The target is the proteolytic subunit of the ATP-dependent Clp protease from Bdellovibrio bacteriovorus. The site is a mostly helical surface, with a hydrophobic middle and polar and charged side chains around the rim.

Target sequence: MTPQSQPQETAVALIPYVIEQTSKGERSYDIYSRLLKDRIIILGTAVTDEVANSIIAQMLFLEVDNPEKPIHLYINSPGGSVSAGLAIYDFMQFVKCDVATYCMGMAASMGSLLLTAGTKGMRYSLPNTRIMIHQPLLSGGGLSGQVTDIEIHAKELVKTKEKLTRIYETHTGRDYDTLRAAMERDNFMDPYQAKEFGLLDHVVESRKAKKG

Starting minibinder, 93 residues: SEISIIDRIFEKFNFTEERFKNIDVETLFMFFLLVKRVKATGEFNSENDIKFLRTLLKIAEDFMRDKKDSLSKKQKDRLKEIIKEAKEMLKEN

Predicted starting complex, target first:
Amino acid sequence: MTPQSQPQETAVALIPYVIEQTSKGERSYDIYSRLLKDRIIILGTAVTDEVANSIIAQMLFLEVDNPEKPIHLYINSPGGSVSAGLAIYDFMQFVKCDVATYCMGMAASMGSLLLTAGTKGMRYSLPNTRIMIHQPLLSGGGLSGQVTDIEIHAKELVKTKEKLTRIYETHTGRDYDTLRAAMERDNFMDPYQAKEFGLLDHVVESRKAKKG
Amino acid sequence: SEISIIDRIFEKFNFTEERFKNIDVETLFMFFLLVKRVKATGEFNSENDIKFLRTLLKIAEDFMRDKKDSLSKKQKDRLKEIIKEAKEMLKEN
């Protein structure tokens, strides 16, 4: 269900439409396209190559549209493909726009890397989220084959671990050995712990729970 | 076949060749890298995808024709890569 702030709702199977009345006539948007017009990009799934392509395309078009306005990347993600996540990461560092990041629900694994990769001072979380860091792992099975082949793949995994640890080091300011130890196992943090660790800058208070 | 990500975004943003005329070489190259990613995932499949690639190629050629003396070596190398690879990709049709 779309928010009540929308003037009209057009029911479409899985994606609601918003219809705006403008001085030039009626305009119809799916909700994600309408959010993108406001420079909001949603990463609400596991990180895959197809998701990365969509996010990168949206960031590129927002930069062309206005390189001086921030991009707002909202994250609710368990992580996923390291190579896909690094593609998003590289592009976040490339664009001229500031990239504000917002954790809602969860930012785990590559999701937390993208959260912390936001523009310093513009990395946010809602108060009831979970943030998780860990070293990369093999999914789907172990290594097999001749000893030389196993060694090649294991070395590449170790290189990936070092690369990811260096990225967290860059964006958190924590030293490498502290990060390596913190990432040895799944390390779940609430947003206040994540802020203290350096993964994000602000925890957004509830507008209803006004405490001085 | 899958719906192109580029096609969906282009229609919603009403992007045209005119919007890309002020693009710098570095951003042009990143759009080209996006096209390569979209092709690798099997998402490069519509007439609008091909039109977009032709637009990137034209812009790269315009840079080399009109602004060559003001470009750095790195920028020239990137433009040459775009031109070569885009032409190869277009011949596959």
């Amino acid at each position: 269900m779309t928010p009540q702030s929308q003037p009209q709702e057009t029911a479409v199977a899985l994606i609601p439409y918003v219809i705006e009345q403008t001085s030039k006539g009626e305009r119809s948007y799916d909700i994600y396209s309408r959010l993108l017009k406001d420079r909001i990009i949603i990463l609400g799934t596991a990180v895959t190559d197809e998701v990365a392509n969509s996010i990168i395309a949206q960031m590129l078009f927002l930069e062309v549209d206005n390189p001086e306005k921030p991009i707002h990347l909202y994250i609710n993600s368990p992580g996923g493909s390291v190579s896909a996540g690094l593609a998003i990461y590289d592009f976040m560092q490339f664009v001229k726009c500031d990239v504000a990041t917002y954790c809602m629900g969860m930012a785990a694994s590559m999701g937390s890397l993208l959260l912390t990769a936001g523009t310093k001072g513009m990395r946010y979380s809602l108060p009831n989220t979970r943030i998780m860091i860990h070293q990369p792992l093999l999914s789907g099975g172990g290594l097999s084959g001749q000893v030389t082949d196993i060694e090649i793949h294991a070395k590449e995994l170790v290189k990936t671990k070092e690369k990811l640890t260096r990225i967290y080091e860059t964006h958190t300011g924590r030293d490498y050995d502290t990060l390596r130890a913190a990432m040895e196992r799944d390390n779940f943090m609430d947003p206040y712990q994540a802020k203290e660790f350096g993964l994000l800058d602000h925890v957004v208070e509830s507008r209803k729970a006004k405490k001085g | 076949s899958e719906i192109s990500i580029i096609d969906r975004i282009f229609e919603k943003f009403n992007f045209t060749e005119e919007r890309f005329k002020n693009i710098d070489v570095e951003t042009l190259f990143m759009f080209f890298l996006l096209v390569k990613r979209v092709k690798a995932t099997g998402e490069f499949n519509s007439e609008n995808d091909i039109k977009f690639l032709r637009t990137l190629l034209k812009i790269a050629e315009d840079f080399m024709r009109d602004k060559k003396d003001s470009l750095s070596k790195k920028q020239k190398d990137r433009l040459k890569e775009i031109i070569k690879e885009a032409k190869e990709m277009l011949k596959e049709n």

All structures and binding outcomes here are computed predictions, not measurements.

The binder lays its first and third helices across target A57, L60 and F61. Its third helix runs from target F94 at one end to target D49 and N53 at the other. Each mutant is built on and compared with the parent, the best design so far.

We begin with L34F, in the third helix, where the leucine rests against target N53, I56, A57 and L60. Predicted affinity decreases, and the parent stays. The ring also reaches target F91, but the binder shifts and its R19 loses a salt bridge to target D65, which suggests the extra bulk is hard to accommodate.

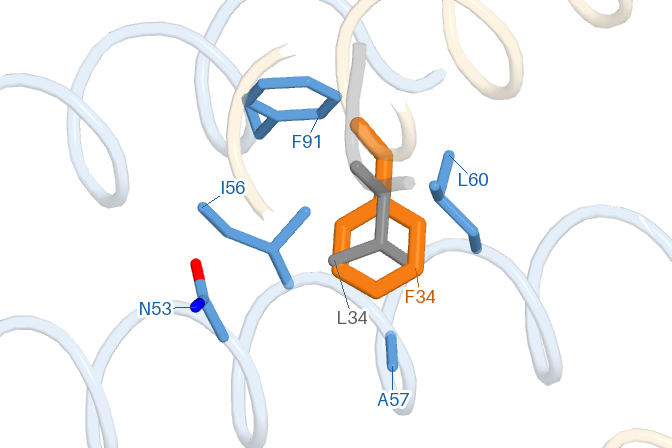
Binder L34F beside target N53, I56, A57, L60 and F91, with the old side chain gray, the new one orange and target residues blue. These views use one predicted model apiece and draw its polar contacts as dashes; only those that persist from model to model count as bonds in the text.

F13L changes a first-helix phenylalanine that touches target L36, F61 and L62. The mutation is predicted to be harmless but brings no gain, so it is not kept. Leucine retains only target F61, so the ring's other contacts seem dispensable in this parent.

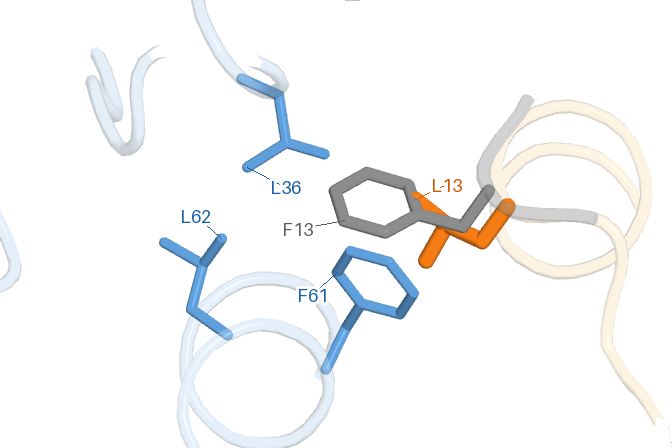
Binder F13L with target L36, F61 and L62.

Next, L34F is paired with V38L, one turn along, where the valine shares target N53 with binder L34. Predicted affinity is about unchanged, and the parent stands. Binder F34 again reaches target F91, while binder L38 still touches only target N53. V38L apparently offsets the cost of the ring, though its own contact does not explain how.

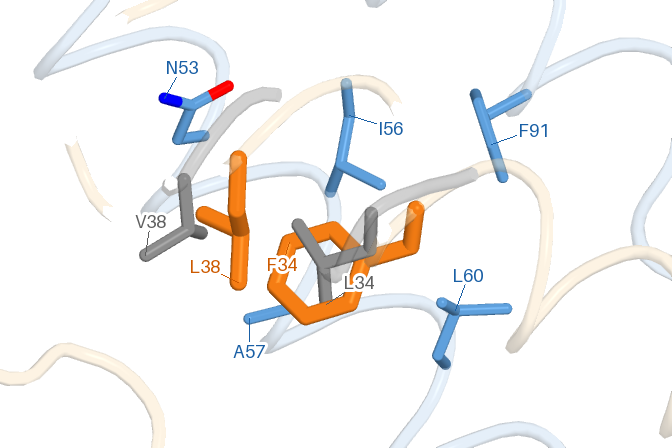
Binder L34F and V38L with target N53, I56, A57, L60 and F91.

I9Y and F10L come together in the first helix, where the isoleucine lies against target A57, Q58 and F61 and the phenylalanine against target F61. The predicted effect is positive, and this mutant becomes the parent. Both positions keep their partners, while the tyrosine adds target L36 and hydrogen bonds to target S54 and Q58. Elsewhere, binder T27 gains a hydrogen bond to target E63. Tyrosine plausibly suits this boundary between greasy and polar surface, but neither mutation is tested alone.

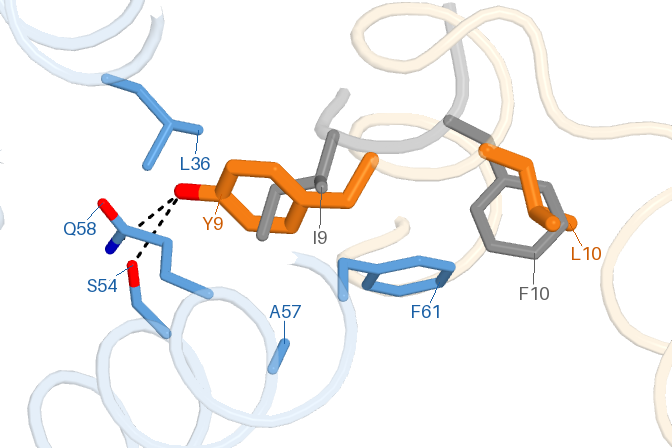
Binder I9Y and F10L with target L36, S54, A57, Q58 and F61.

M30K replaces a third-helix methionine nestled among target L60, F91 and F94. The result is a predicted loss, and the methionine stays. Lysine forms a salt bridge with target E63 and a hydrogen bond to the backbone of target F94, but leaves target F91, and binder T27 loses its hydrogen bond. The new polar contacts probably do not repay the cost of putting a charge in a hydrophobic patch.

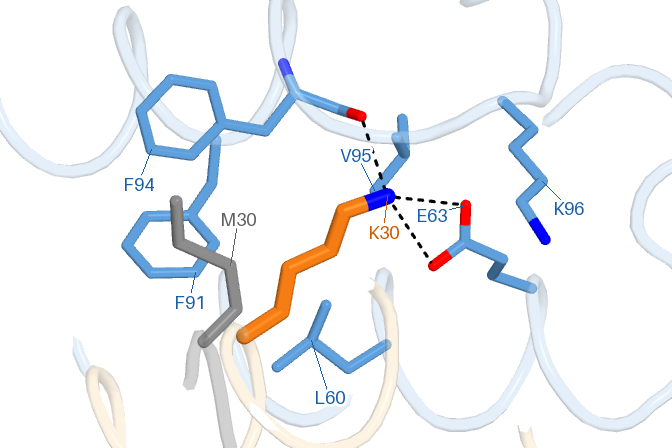
Binder M30K with target L60, E63, F91 and F94.

M30S and L34N alter that methionine and the leucine over target N53, I56, A57 and L60. Predicted affinity decreases sharply, and both are dropped. The mutant cannot be placed reliably on the target. Small polar side chains likely strip the helix of its hydrophobic footing, although the blame cannot be divided between them.

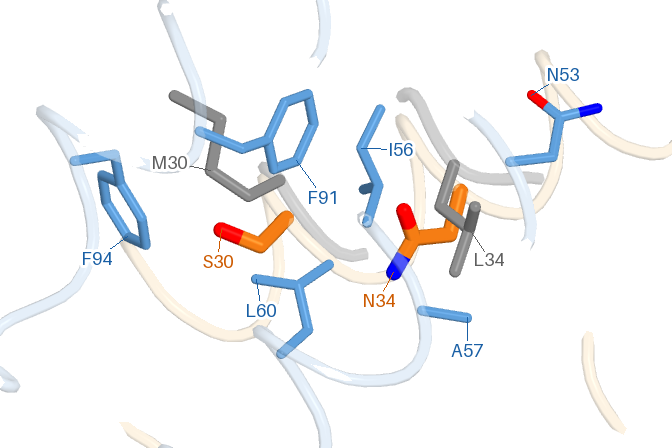
Binder M30S and L34N laid onto the parent's pose, with target I56, A57, L60, F91 and F94.

L34F is now tried in the parent carrying Y9 and L10, where the leucine still meets target N53, I56, A57 and L60. It is predicted to be severely damaging and is rejected. The ring gains target F91 as before, but binder F13 and F15 lose target D65, and binder F20 loses target F61. Extra bulk here seems to unsettle packing some distance away.

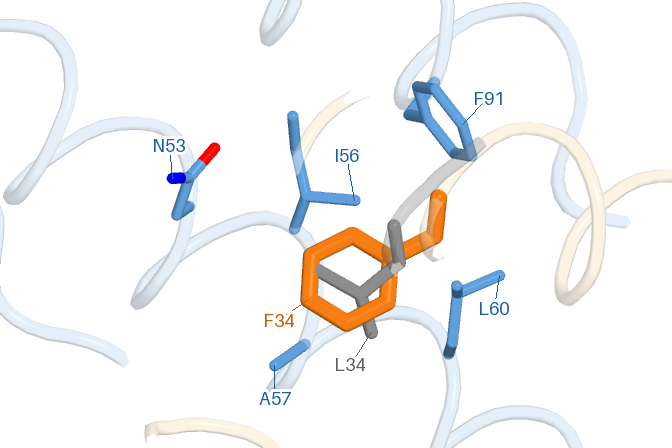
Binder L34F with target N53, I56, A57, L60 and F91.

R37Q changes a third-helix arginine that forms a salt bridge with target D49, hydrogen bonds to its backbone, and both leans on and hydrogen bonds to target N53. The predicted effect is strongly negative, so the parent is retained. No dependable arrangement of the complex emerges. Glutamine can donate hydrogen bonds, but presumably lacks the reach and charge this spot needs.

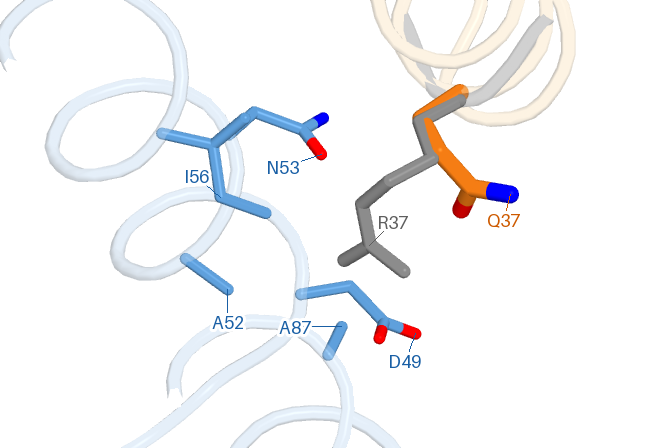
Binder R37Q laid onto the parent's pose, with target D49, A52, N53, I56 and A87.

R37M replaces the same arginine, alongside E43H in the following loop, where the glutamate touches target E50 and hydrogen bonds to target N53. A large predicted loss follows, and neither is kept. The binder's position is again uncertain. Methionine offers length without charge, which may be the trouble, though the histidine could contribute.

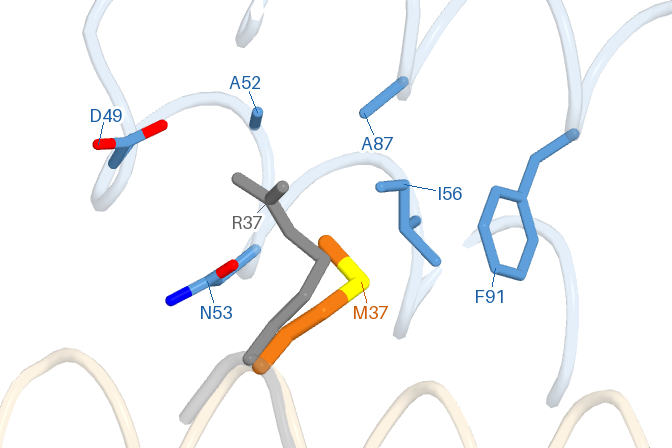
Binder R37M laid onto the parent's pose, with target D49, N53, I56 and F91.

R37I puts a branched hydrocarbon in place of the arginine facing target D49 and N53. Predicted affinity falls steeply, and arginine stays. This mutant also finds no convincing placement. All three replacements remove the positive charge and the guanidinium's hydrogen bonds, suggesting that these anchor this end of the helix.

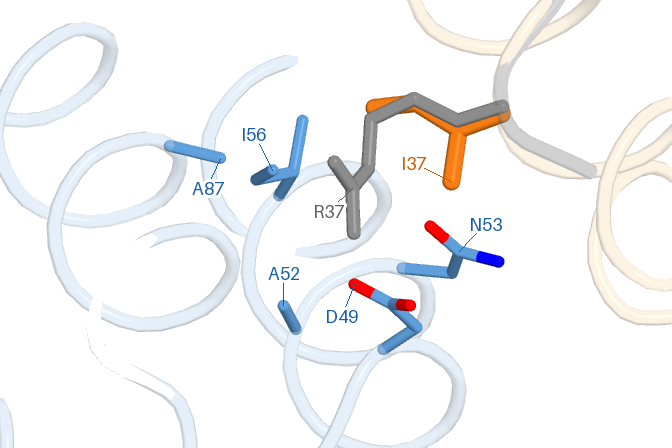
Binder R37I laid onto the parent's pose, with target D49, A52, N53, I56 and A87.

L34Y returns to the leucine on target N53, I56, A57 and L60. The mutation is predicted to be very harmful and is discarded. Tyrosine reaches target F91 and hydrogen bonds to the backbone of target N53, but binder R37 loses its hydrogen bond to the backbone of target D49. As with phenylalanine, the ring probably makes room for itself at the expense of other contacts.

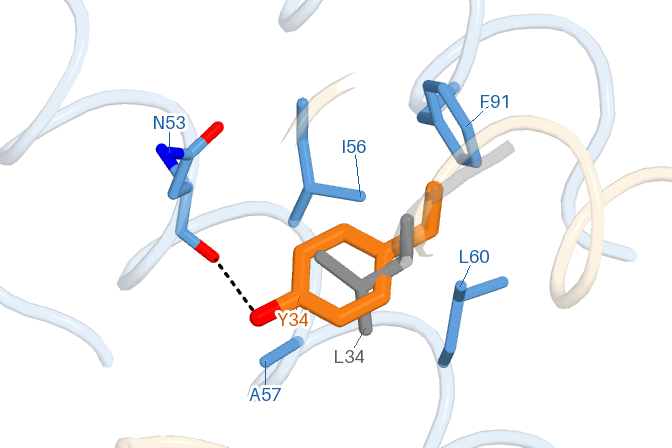
Binder L34Y with target N53, I56, A57, L60 and F91.

Y9N and F13L shrink the tyrosine bonded to target S54 and Q58 and the phenylalanine on target L36, F61, L62 and D65. Predicted affinity decreases, leaving the parent in place. Asparagine loses the hydrogen bonds and target L36, while leucine gives up target D65. Since F13L was tolerated alone, Y9N is the likelier cause, though that comparison involves an earlier parent.

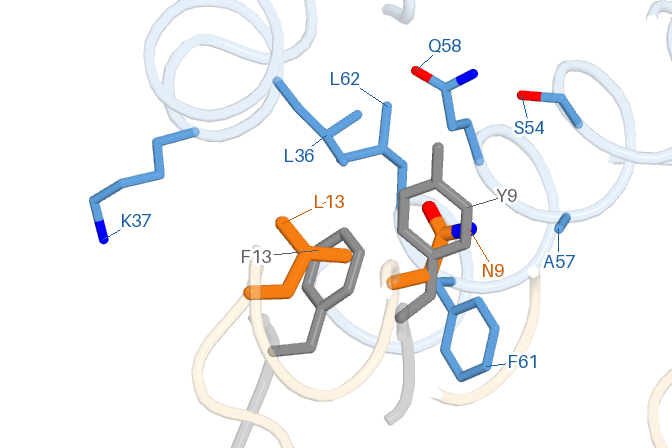
Binder Y9N and F13L with target L36, S54, Q58, F61 and L62.

D24N and V38Q change a loop aspartate salt-bridged to target K96 and the valine against target N53. The predicted loss is large, and the pair is set aside. Asparagine makes no lasting contact with the target, and glutamine only grazes target N53. Either the missing charge pair or the poorer packing could be responsible.

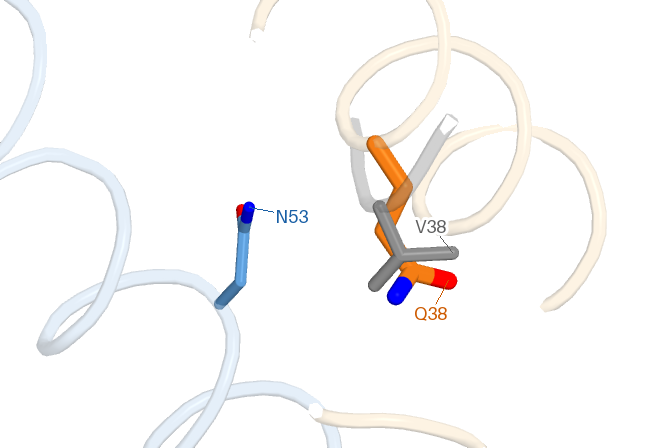
Binder V38Q with target N53.

F13L and M30K combine changes to the ring over target L36, F61, L62 and D65 and the methionine among target L60, F91 and F94. Together they are predicted to be highly damaging, and the parent holds. Leucine keeps only target L36 and F61, lysine again trades target F91 for polar contacts, and binder L10 and F15 lose packing too. The loss exceeds that of M30K alone, so the ring may matter more once another part of the interface is weakened.

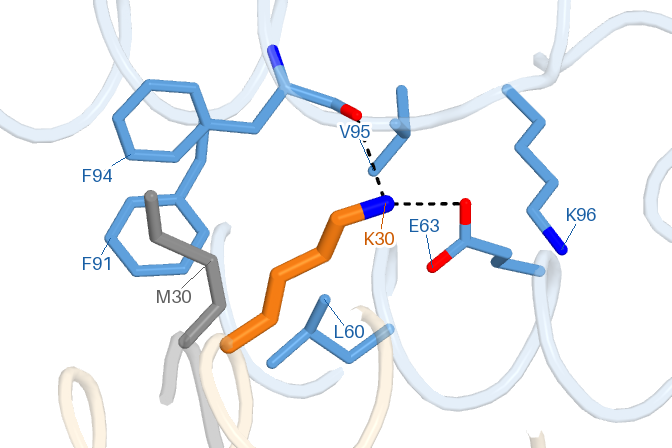
Binder M30K with target L60, E63, F91 and F94.

R8K swaps a first-helix arginine that has no persistent contact with the target. Predicted affinity increases, and the mutation is kept. Lysine makes no lasting contact either. Binder R19 gains a hydrogen bond to the backbone of target D65 and binder L34 loses target N53, but these distant changes do not clearly explain the gain.

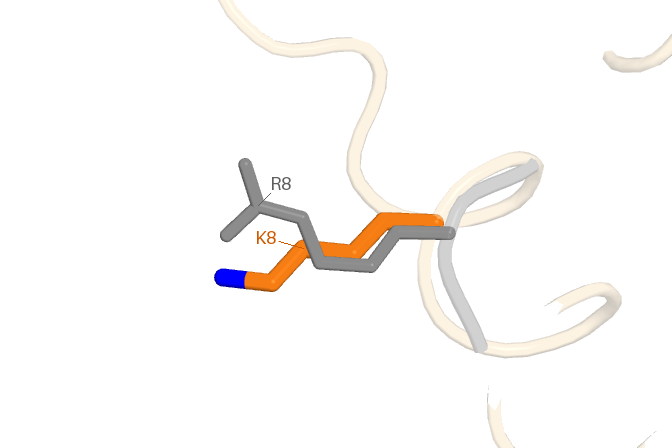
Binder R8K, with no target residue near enough to be drawn.

The best design carries R8K, I9Y and F10L. It shows a large predicted gain over the start, and its interface is modelled with confidence.

Final sequence: SEISIIDKYLEKFNFTEERFKNIDVETLFMFFLLVKRVKATGEFNSENDIKFLRTLLKIAEDFMRDKKDSLSKKQKDRLKEIIKEAKEMLKEN

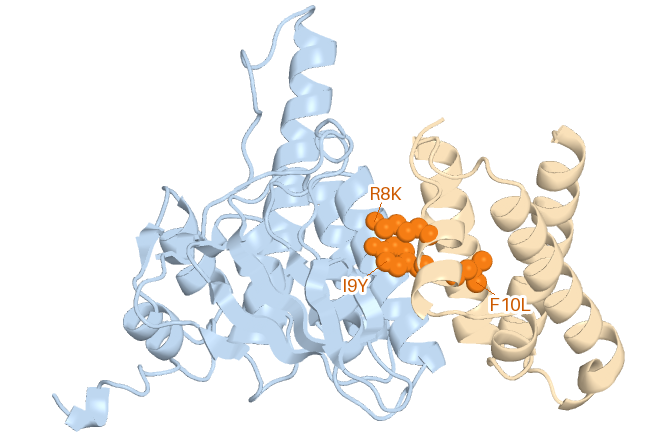
The final complex, with the target pale blue, the binder pale orange and the side chains changed by R8K, I9Y and F10L as orange spheres.

Against this target, the predictions favor a fitted hydrophobic center with charge pairs at its edges. In the center they prefer methionine at binder position 30, against target L60, F91 and F94, and leucine at 34, against target I56, A57 and L60. Binder L10, F13, F15, F20 and F31 surround target F61, although the last three are never varied. At binder position 9 they favor tyrosine, introduced with L10, which can both pack and hydrogen bond to target S54 and Q58. Lysine is preferred to arginine at binder position 8, for no evident reason.

At the edges, the clearest preference is for binder R37 facing target D49 and N53. Binder D24, opposite target K96, and binder V38 are also worth keeping, though the evidence comes from changing them together. The predictions argue against uncharged replacements at binder position 37, lysine at 30, small polar residues at 30 and 34 together, and aromatic rings at 34, where phenylalanine is tolerated only alongside V38L.